The target is the bacterial tRNA threonylcarbamoyladenosine biosynthesis protein TsaE.

Target sequence: MMFSVVTSAPEQTWRVGEMLGKRLGAGDTLCLYGDLGAGKTSFSYGVALGLEVKERYITSPTFTFVNEYEGRVPFYHIDLYRLKGAEELESIGFEEYPGSDGVTVIEWAERAEDALPEERLSVYLTYVNENSREIGFLGEGDRYRKLIEELKQELKKAAG

Starting nanobody, numbered sequentially along the chain: QVQLVESGGGLVQAGGSLRLSCAASGFFSLGVVLHWYRQAPGKEREWVAAIFRRHNAKHYADSVKGRFTISRDNAKNTVYLQMNSLKPEDTAVYYCNVEYWPFDGGDIPYWGQGTQVTVSS

In silico complex, binder last:
């Protein structure tokens, strides 16, 4: 199942993330794709808000690969931008996170494509202009197809 | 105003191939996903495939995986559905669809008129 939403302000991008985050639970895995500046960190911040993460802000763990937070469930924020290969992926214990006791959000997920779970939510972020982004969703598996339908209904309510 | 025009349908024998086209006009500021749907007589419209306008991600219904390929030519504002190894159960009217979904506006679906595909046994 695929759909996308167009945001016209930076806060709308993290609002979409927040709407989604309110519906996430233990074991859910999000894989984020998009170039630098496409909105991955803003979207991840929104997800953290929806998970009620206790920290005031989050940052992409570009150098540490993984940051762990506490919200309604654990929130595992992973950034694979600097990943060099499968050996490094194993050394950070990547396999512990997808399908675990928390929500896993993976930025630059294409760097570990062969290690991603078959059932996941893929999020494709595209820069449109200074204030606008496109956020595409691909849900693989019944859980994520249902999650996308719920997000679409939430967006209809927000439109009014 | 967005307009979608399907073409390339026709009559083909089982095992054959067809390529459908969906030409869009007025599309540049709208829609980031193009879908193909189909509807056989007396059945509900069923989703077939989708492609993002600005990413290479594609997705297919299980019934067509390995036989159908969706692709795009952004310079021509056209999306294609290459249909190989056609079966009689692929007989349907094929529609292209674009959904424009602004965050603070309602979804605005755009549909083509459809193109008939008939697969004889």
């Amino acid at each position: 199942m695929m759909f996308s939403v167009v945001t016209s302000a930076p806060e709308q991008t993290w609002r979409v993330g927040e709407m989604l985050g309110k519906r996430l639970g233990a074991g859910d895995t999000l894989c984020l794709y998009g170039d630098l500046g496409a909105g991955k960190t803003s979207f991840s911040y929104g997800v953290a808000l929806g998970l009620e993460v206790k920290e005031r802000y989050i940052t992409s763990p570009t150098f540490t690969f993984v940051n762990e937070y506490e919200g309604r469930v654990p929130f595992y924020h992973i950034d694979l931008y600097r990943l060099k290969g499968a050996e490094e992926l194993e050394s950070i214990g990547f396999e512990e996170y997808p399908g675990s006791d928390g929500v896993t959000v993976i930025e630059w997920a294409e760097r570990a494509e062969d290690a991603l779970p078959e059932e996941r939510l893929s999020v494709y972020l595209t820069y449109v202009n200074e204030n606008s982004r496109e956020i595409g969703f691909l849900g693989e598996g019944d859980r994520y197809r249902k999650l996308i339908e719920e997000l679409k209904q939430e967006l209809k309510k927000a439109a009014g | 105003q967005v307009q979608l025009v399907e073409s390339g349908g026709g009559l083909v024998q089982a095992g054959g191939s067809l390529r459908l086209s969906c030409a869009a006009s007025g599309f540049f500021s709208l829609g980031v996903v193009l879908h193909w749907y189909r509807q056989a007589p007396g059945k509900e419209r069923e989703w077939v495939a989708a492609i993002f306008r600005r990413h290479n991600a594609k997705h297919y219904a299980d019934s067509v995986k390995g036989r159908f390929t969706i692709s795009r030519d952004n310079a021509k504002n056209t999306v294609y559905l290459q249909m190989n190894s056609l079966k009689p159960e692929d007989t349907a009217v094929y529609y292209c669809n674009v959904e424009y979904w602004p965050f603070d506006g309602g979804d605005i679906p755009y549909w083509g008129q459809g193109t008939q595909v008939t697969v004889s046994s």

All structures and outcomes described here were predicted rather than measured, and real binding may differ.

## Variant 1: H55F

Our model suggested that H55F severely hindered recognition of the target. In the starting design, our first baseline, this CDR2 histidine lay against target Y124 and hydrogen-bonded to target T126. With phenylalanine, the nanobody could not be placed reliably. Phenylalanine keeps a ring but has no nitrogen to make that bond, so the polar contact probably mattered.

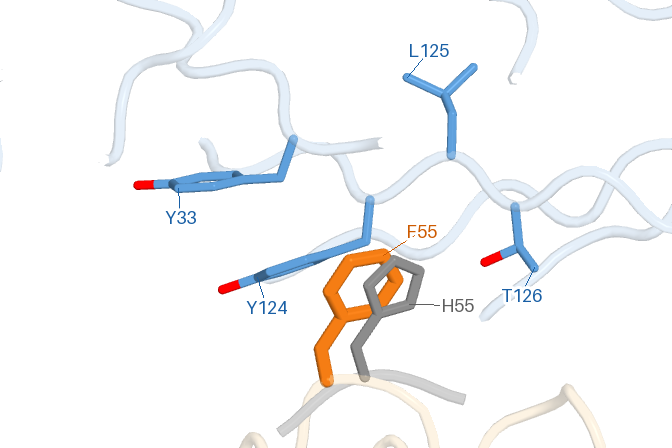
H55F beside target Y124, L125 and T126, with the old side chain in gray, the new one in orange and target residues in blue. The close-ups each come from a single predicted structure, whose polar contacts are dashed; the text goes by what most predictions agree on, which may be fewer bonds.

## Variant 2: F103A

Relative to the baseline, F103A made the nanobody a far poorer predicted binder. F103, in CDR3, shared a backbone hydrogen bond with target V6, while its ring sat among target T7, Q12, R15, V16, M19 and L155. The variant gave no dependable pose, perhaps because a methyl group left this largely helical patch uncovered with nothing to compensate.

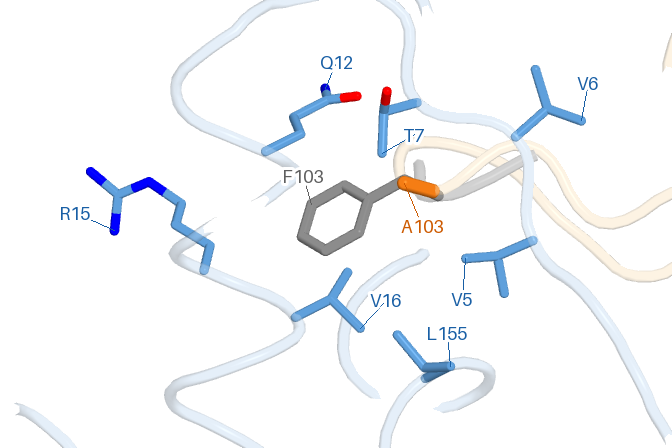
F103A among target V6, T7, Q12, R15, V16 and L155.

## Variant 3: F103L

Following F103L, the complex was predicted to be much less stable. Again no trustworthy binding mode emerged, so I could not tell which of the ring's contacts leucine might retain. A sizeable hydrophobic side chain was apparently not enough to replace phenylalanine in the starting design.

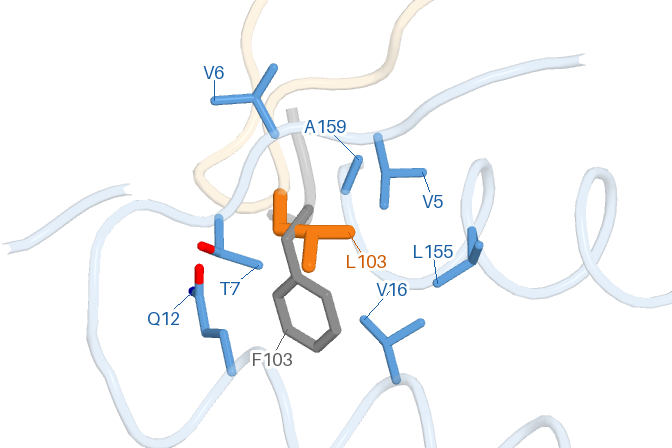
F103L near target V6, Q12, V16 and L155.

## Variant 4: V32T

With V32T, the predicted affinity rose, and this variant became the baseline. V32, in CDR1, had only grazed target S4 and E134. Threonine settled against target E134, and the neighbouring binder residue V33 gained contact with target S4. Threonine has nearly the shape of valine but carries a hydroxyl, which plausibly suited these polar strand residues.

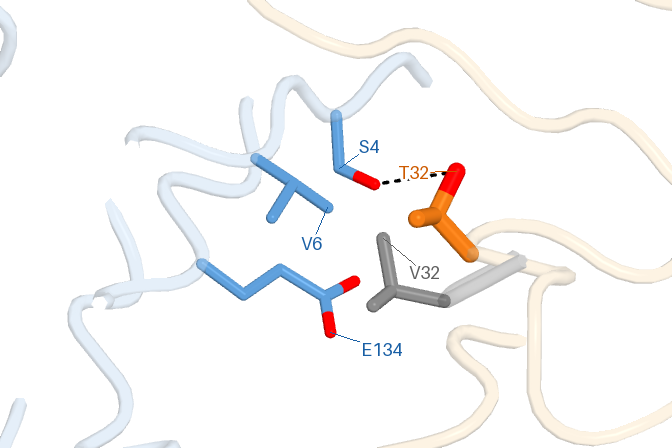
V32T beside target S4, V6 and E134.

## Variant 5: A50G/I51P/P102E

The model indicated that A50G/I51P/P102E greatly impaired recognition. Binder A50 had rested on target M2, whereas I51 only brushed that methionine and P102 skimmed target V5 and V6. The variant had no reliable placement. I suspect that a flexible glycine next to a proline, which lacks a backbone NH, disturbed the strand entering CDR2, but the three effects could not be separated.

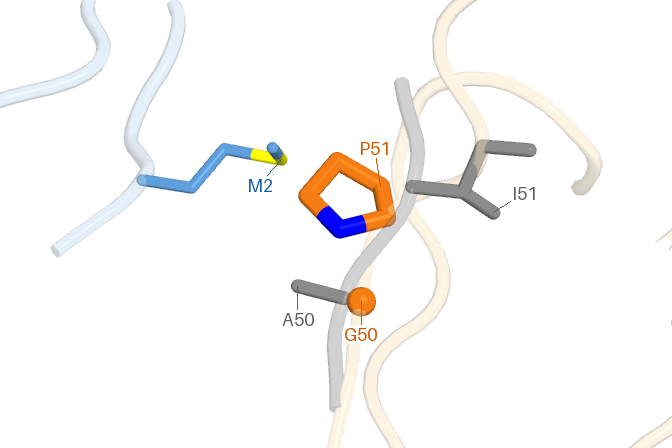
A50G/I51P near target M2, with the variant laid onto the earlier design's pose.

## Variant 6: W101L/P102V/D107Y

Compared with the baseline, W101L/P102V/D107Y gave a better predicted binder, and all three CDR3 mutations were carried forward. L101 kept the tryptophan's backbone bond to target V6 and its packing against target F3, V5, L155 and K156, giving up K152. V102 stayed peripheral. Y107 lay against target K156, whereas the aspartate had found no lasting partner.

Elsewhere, binder H59 lost its hydrogen bond to the backbone of target M1, and binder F103 lost contact with target M19. Leucine may have fitted the hydrophobic patch more comfortably, and tyrosine can cover a lysine's aliphatic stem, but this variant did not isolate either contribution.

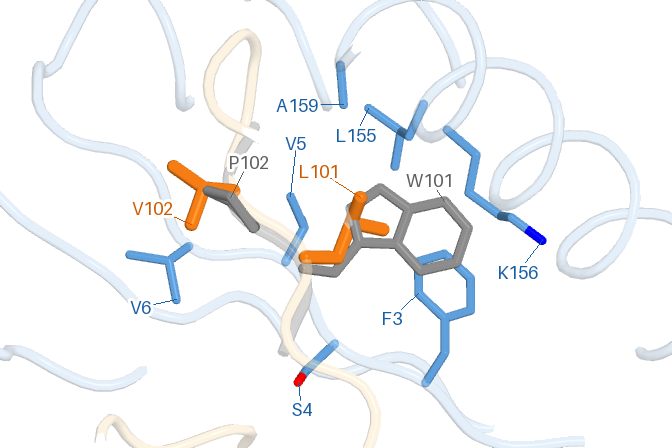
W101L/P102V among target F3, V5, V6, L155 and K156.

## Variant 7: T32S/H55K/F103A

After T32S/H55K/F103A, the modelled complex was less stable. In the current baseline, T32 hydrogen-bonded to target S4 and touched both S4 and E134; serine made only a backbone hydrogen bond to target E134. K55 still leaned on target Y124 but lost the bond to T126. A103 kept the backbone pairing with target V6 and added a backbone bond to Q12, yet the ring's packing was gone. Any of these losses could have contributed.

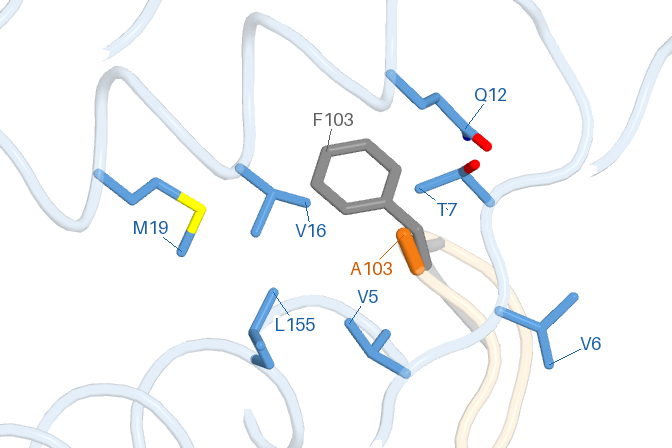
F103A with target V6, Q12, V16, M19 and L155.

## Variant 8: H55G

On introducing H55G, the computed affinity fell sharply. Glycine retained neither the packing against target Y124 nor the hydrogen bond to T126, and the salt bridge with target E134 passed from binder R54 to R53. Together with the phenylalanine and lysine variants, this suggested that the site favored a ring and a hydrogen-bonding group in one side chain.

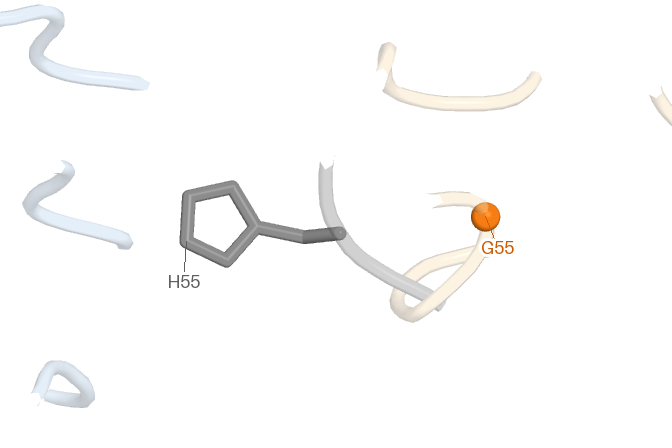
H55G, with the old binder laid onto the new pose and no target residue close enough to draw.

## Variant 9: L30F/T32S/L101F

Our model suggested that L30F/T32S/L101F had little effect on recognition, so the baseline stood. F30 reached target V6, V128 and S132, where leucine had only skimmed V6. S32 traded target S4 for hydrogen bonds to E134. F101 exchanged target L155 for K152 and added a backbone bond to S4.

Binder G31 and Y100 also gained contacts, but V33 lost target F3, and the salt bridges from binder R54 to target E134 and binder E99 to target K152 disappeared. Gains and losses presumably cancelled.

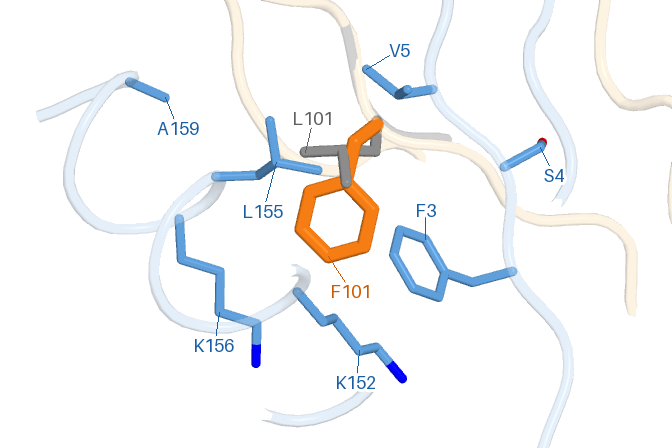
L101F among target F3, S4, V5, K152, L155 and K156.

## Variant 10: L30D

Relative to the baseline, L30D made the nanobody a better predicted binder, and it was kept. This CDR1 residue hardly met the target either way: leucine grazed target V6, and aspartate grazed T126. Elsewhere, binder S29 gained a hydrogen bond to target E134 and binder H59 recovered its bond to the M1 backbone, while binder R54 let go of target T126 and E134. The benefit may have been indirect, and the contacts did not clearly explain it.

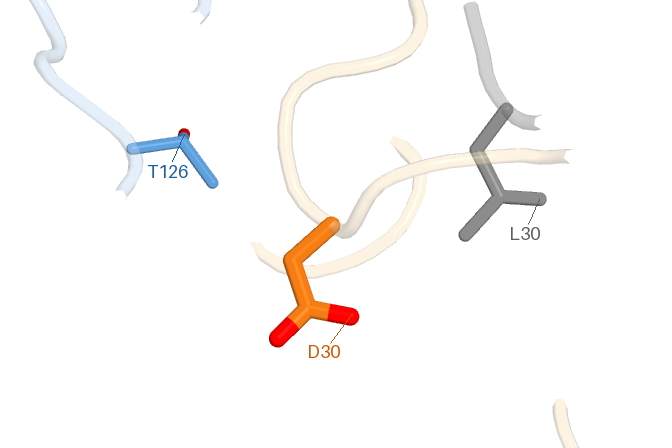
L30D near target T126, with the old binder laid onto the new pose.

## Variant 11: F103V

Following F103V, the complex was predicted to be about equally stable, and phenylalanine was retained. Valine kept the backbone bond to target V6 and the contact with Q12, but no longer packed against R15, V16 or L155. Binder D104 formed a new salt bridge with target R15, which may have compensated. The ring was thus dispensable here, although alanine and leucine had been tried in different backgrounds and were not directly comparable.

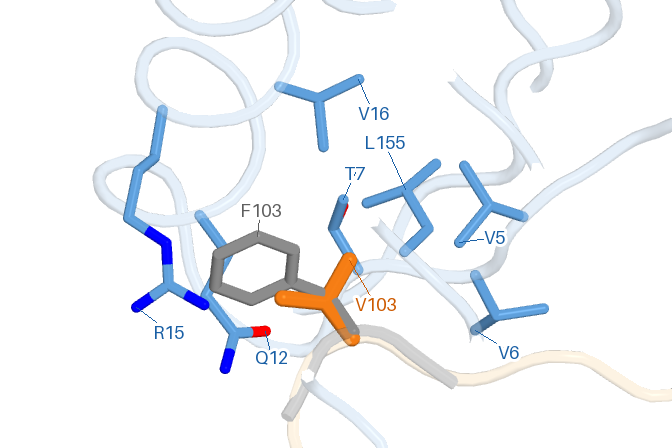
F103V beside target V6, Q12, R15, V16 and L155.

## Variant 12: G105R

With G105R, the expected affinity held steady, and the baseline was unchanged. Both glycine and arginine merely brushed target A159. This part of CDR3 seemed to sit at the rim, with room for a long charged side chain but no partner for it.

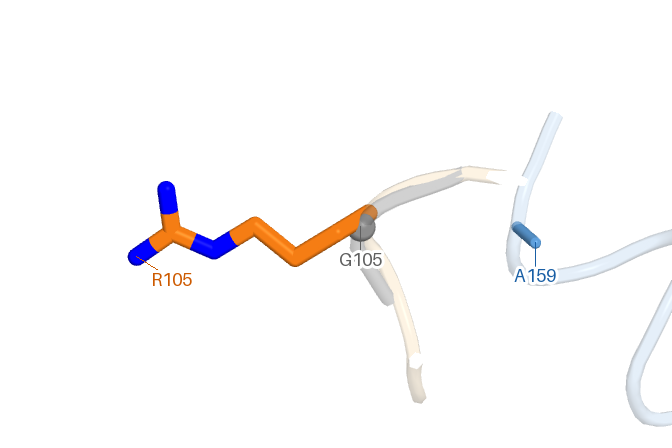
G105R near target A159.

## Variant 13: F52G/L101Q/Y107T

According to the model, F52G/L101Q/Y107T strongly hindered recognition. Binder F52 had covered target M2, Y124 and G136, L101 had occupied the patch around target F3, V5 and L155, and Y107 had rested on target K156. No credible pose remained. Removing two rings while putting a polar amide on a hydrophobic surface probably undermined CDR2 and CDR3 together, though each mutation's share was unknown.

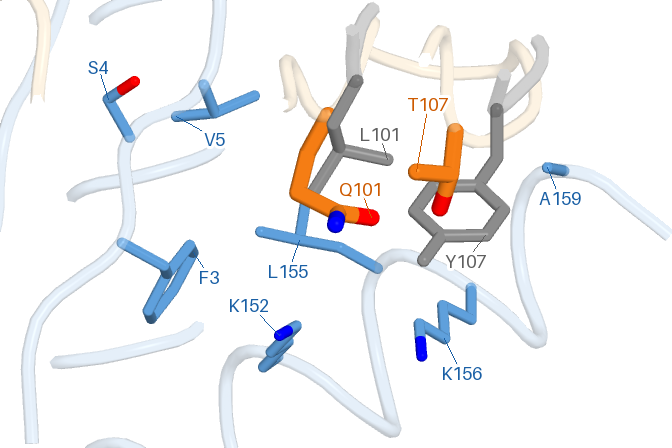
L101Q/Y107T near target F3, V5, L155 and K156.

## Variant 14: D30E/L101V/G105N

Against the baseline, D30E/L101V/G105N gave a poorer predicted binder. E30 and N105 remained marginal, near target E134 and A159 respectively. The shorter V101 kept target V5 and L155 but lost F3 and K156. It added a backbone bond to target S4, and binder G31 and Y100 picked up target E134 and V6, evidently without making up the deficit. Reduced packing at position 101 was a plausible cause, though not tested alone.

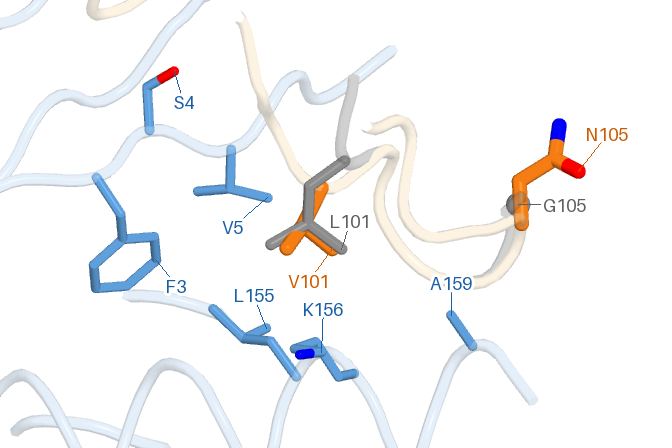
L101V/G105N among target F3, S4, V5, L155, K156 and A159.

## Variant 15: K58T

After K58T, the modelled complex was about as stable as before, and the mutation was not kept. The CDR2 lysine had lightly touched target M2, and threonine was just as loosely associated with target L138. Neither side chain appeared to contribute much.

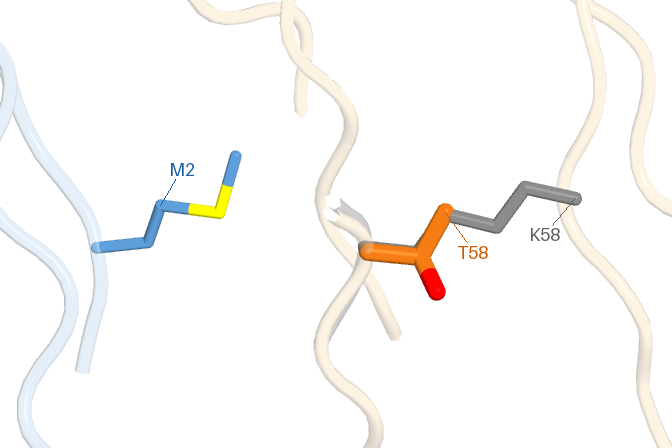
K58T near target M2.

## Variant 16: Y107V

When Y107V was introduced, the predicted affinity fell. Valine still met target K156, while over in CDR2, binder H59 lost its packing against target M2. A tyrosine ring may cover the lysine more fully than valine can, but the local contacts alone did not account for the drop.

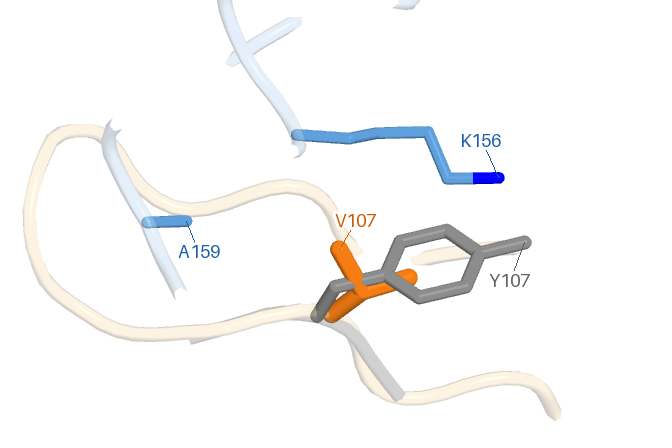
Y107V beside target K156 and A159.

## The final design

The best design was variant 10, which carried L30D/V32T/W101L/P102V/D107Y. It was predicted to be a far better binder than the starting nanobody, with a confidently modelled interface.

Final sequence: QVQLVESGGGLVQAGGSLRLSCAASGFFSDGTVLHWYRQAPGKEREWVAAIFRRHNAKHYADSVKGRFTISRDNAKNTVYLQMNSLKPEDTAVYYCNVEYLVFDGGYIPYWGQGTQVTVSS

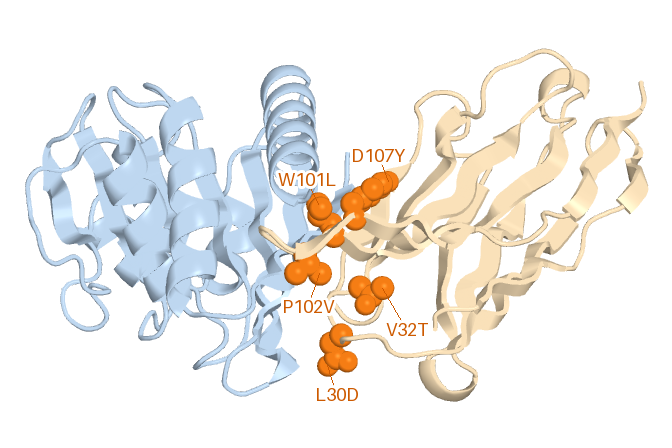
The final complex, with the target in pale blue, the binder in pale orange and side chains that differ from the start as orange spheres.

## What the predictions favored

In CDR3, the predictions favored backbone pairing of positions 101 and 103 with target V6. Position 101 suited a hydrophobic side chain, such as leucine, able to span target F3, V5, L155 and K156. Phenylalanine was the dependable choice at 103, although valine matched it in a later background. Tyrosine at 107 did better than valine against target K156, and binder E99 supplied a salt bridge to target K152.

In CDR2, they favored histidine at 55, against target Y124 and T126, with binder A50, F52 and H59 joining V33 of CDR1 around target M2. CDR1 did best with small polar residues, aspartate at 30 and threonine at 32. Binder positions 58 and 105 tolerated the single mutations tried.

The predictions argued against replacing H55 and against alanine or leucine at 103. Less certainly, because these came in combinations, they also disfavored a short or polar residue at 101, loss of the ring at 52, and glycine and proline at 50 and 51.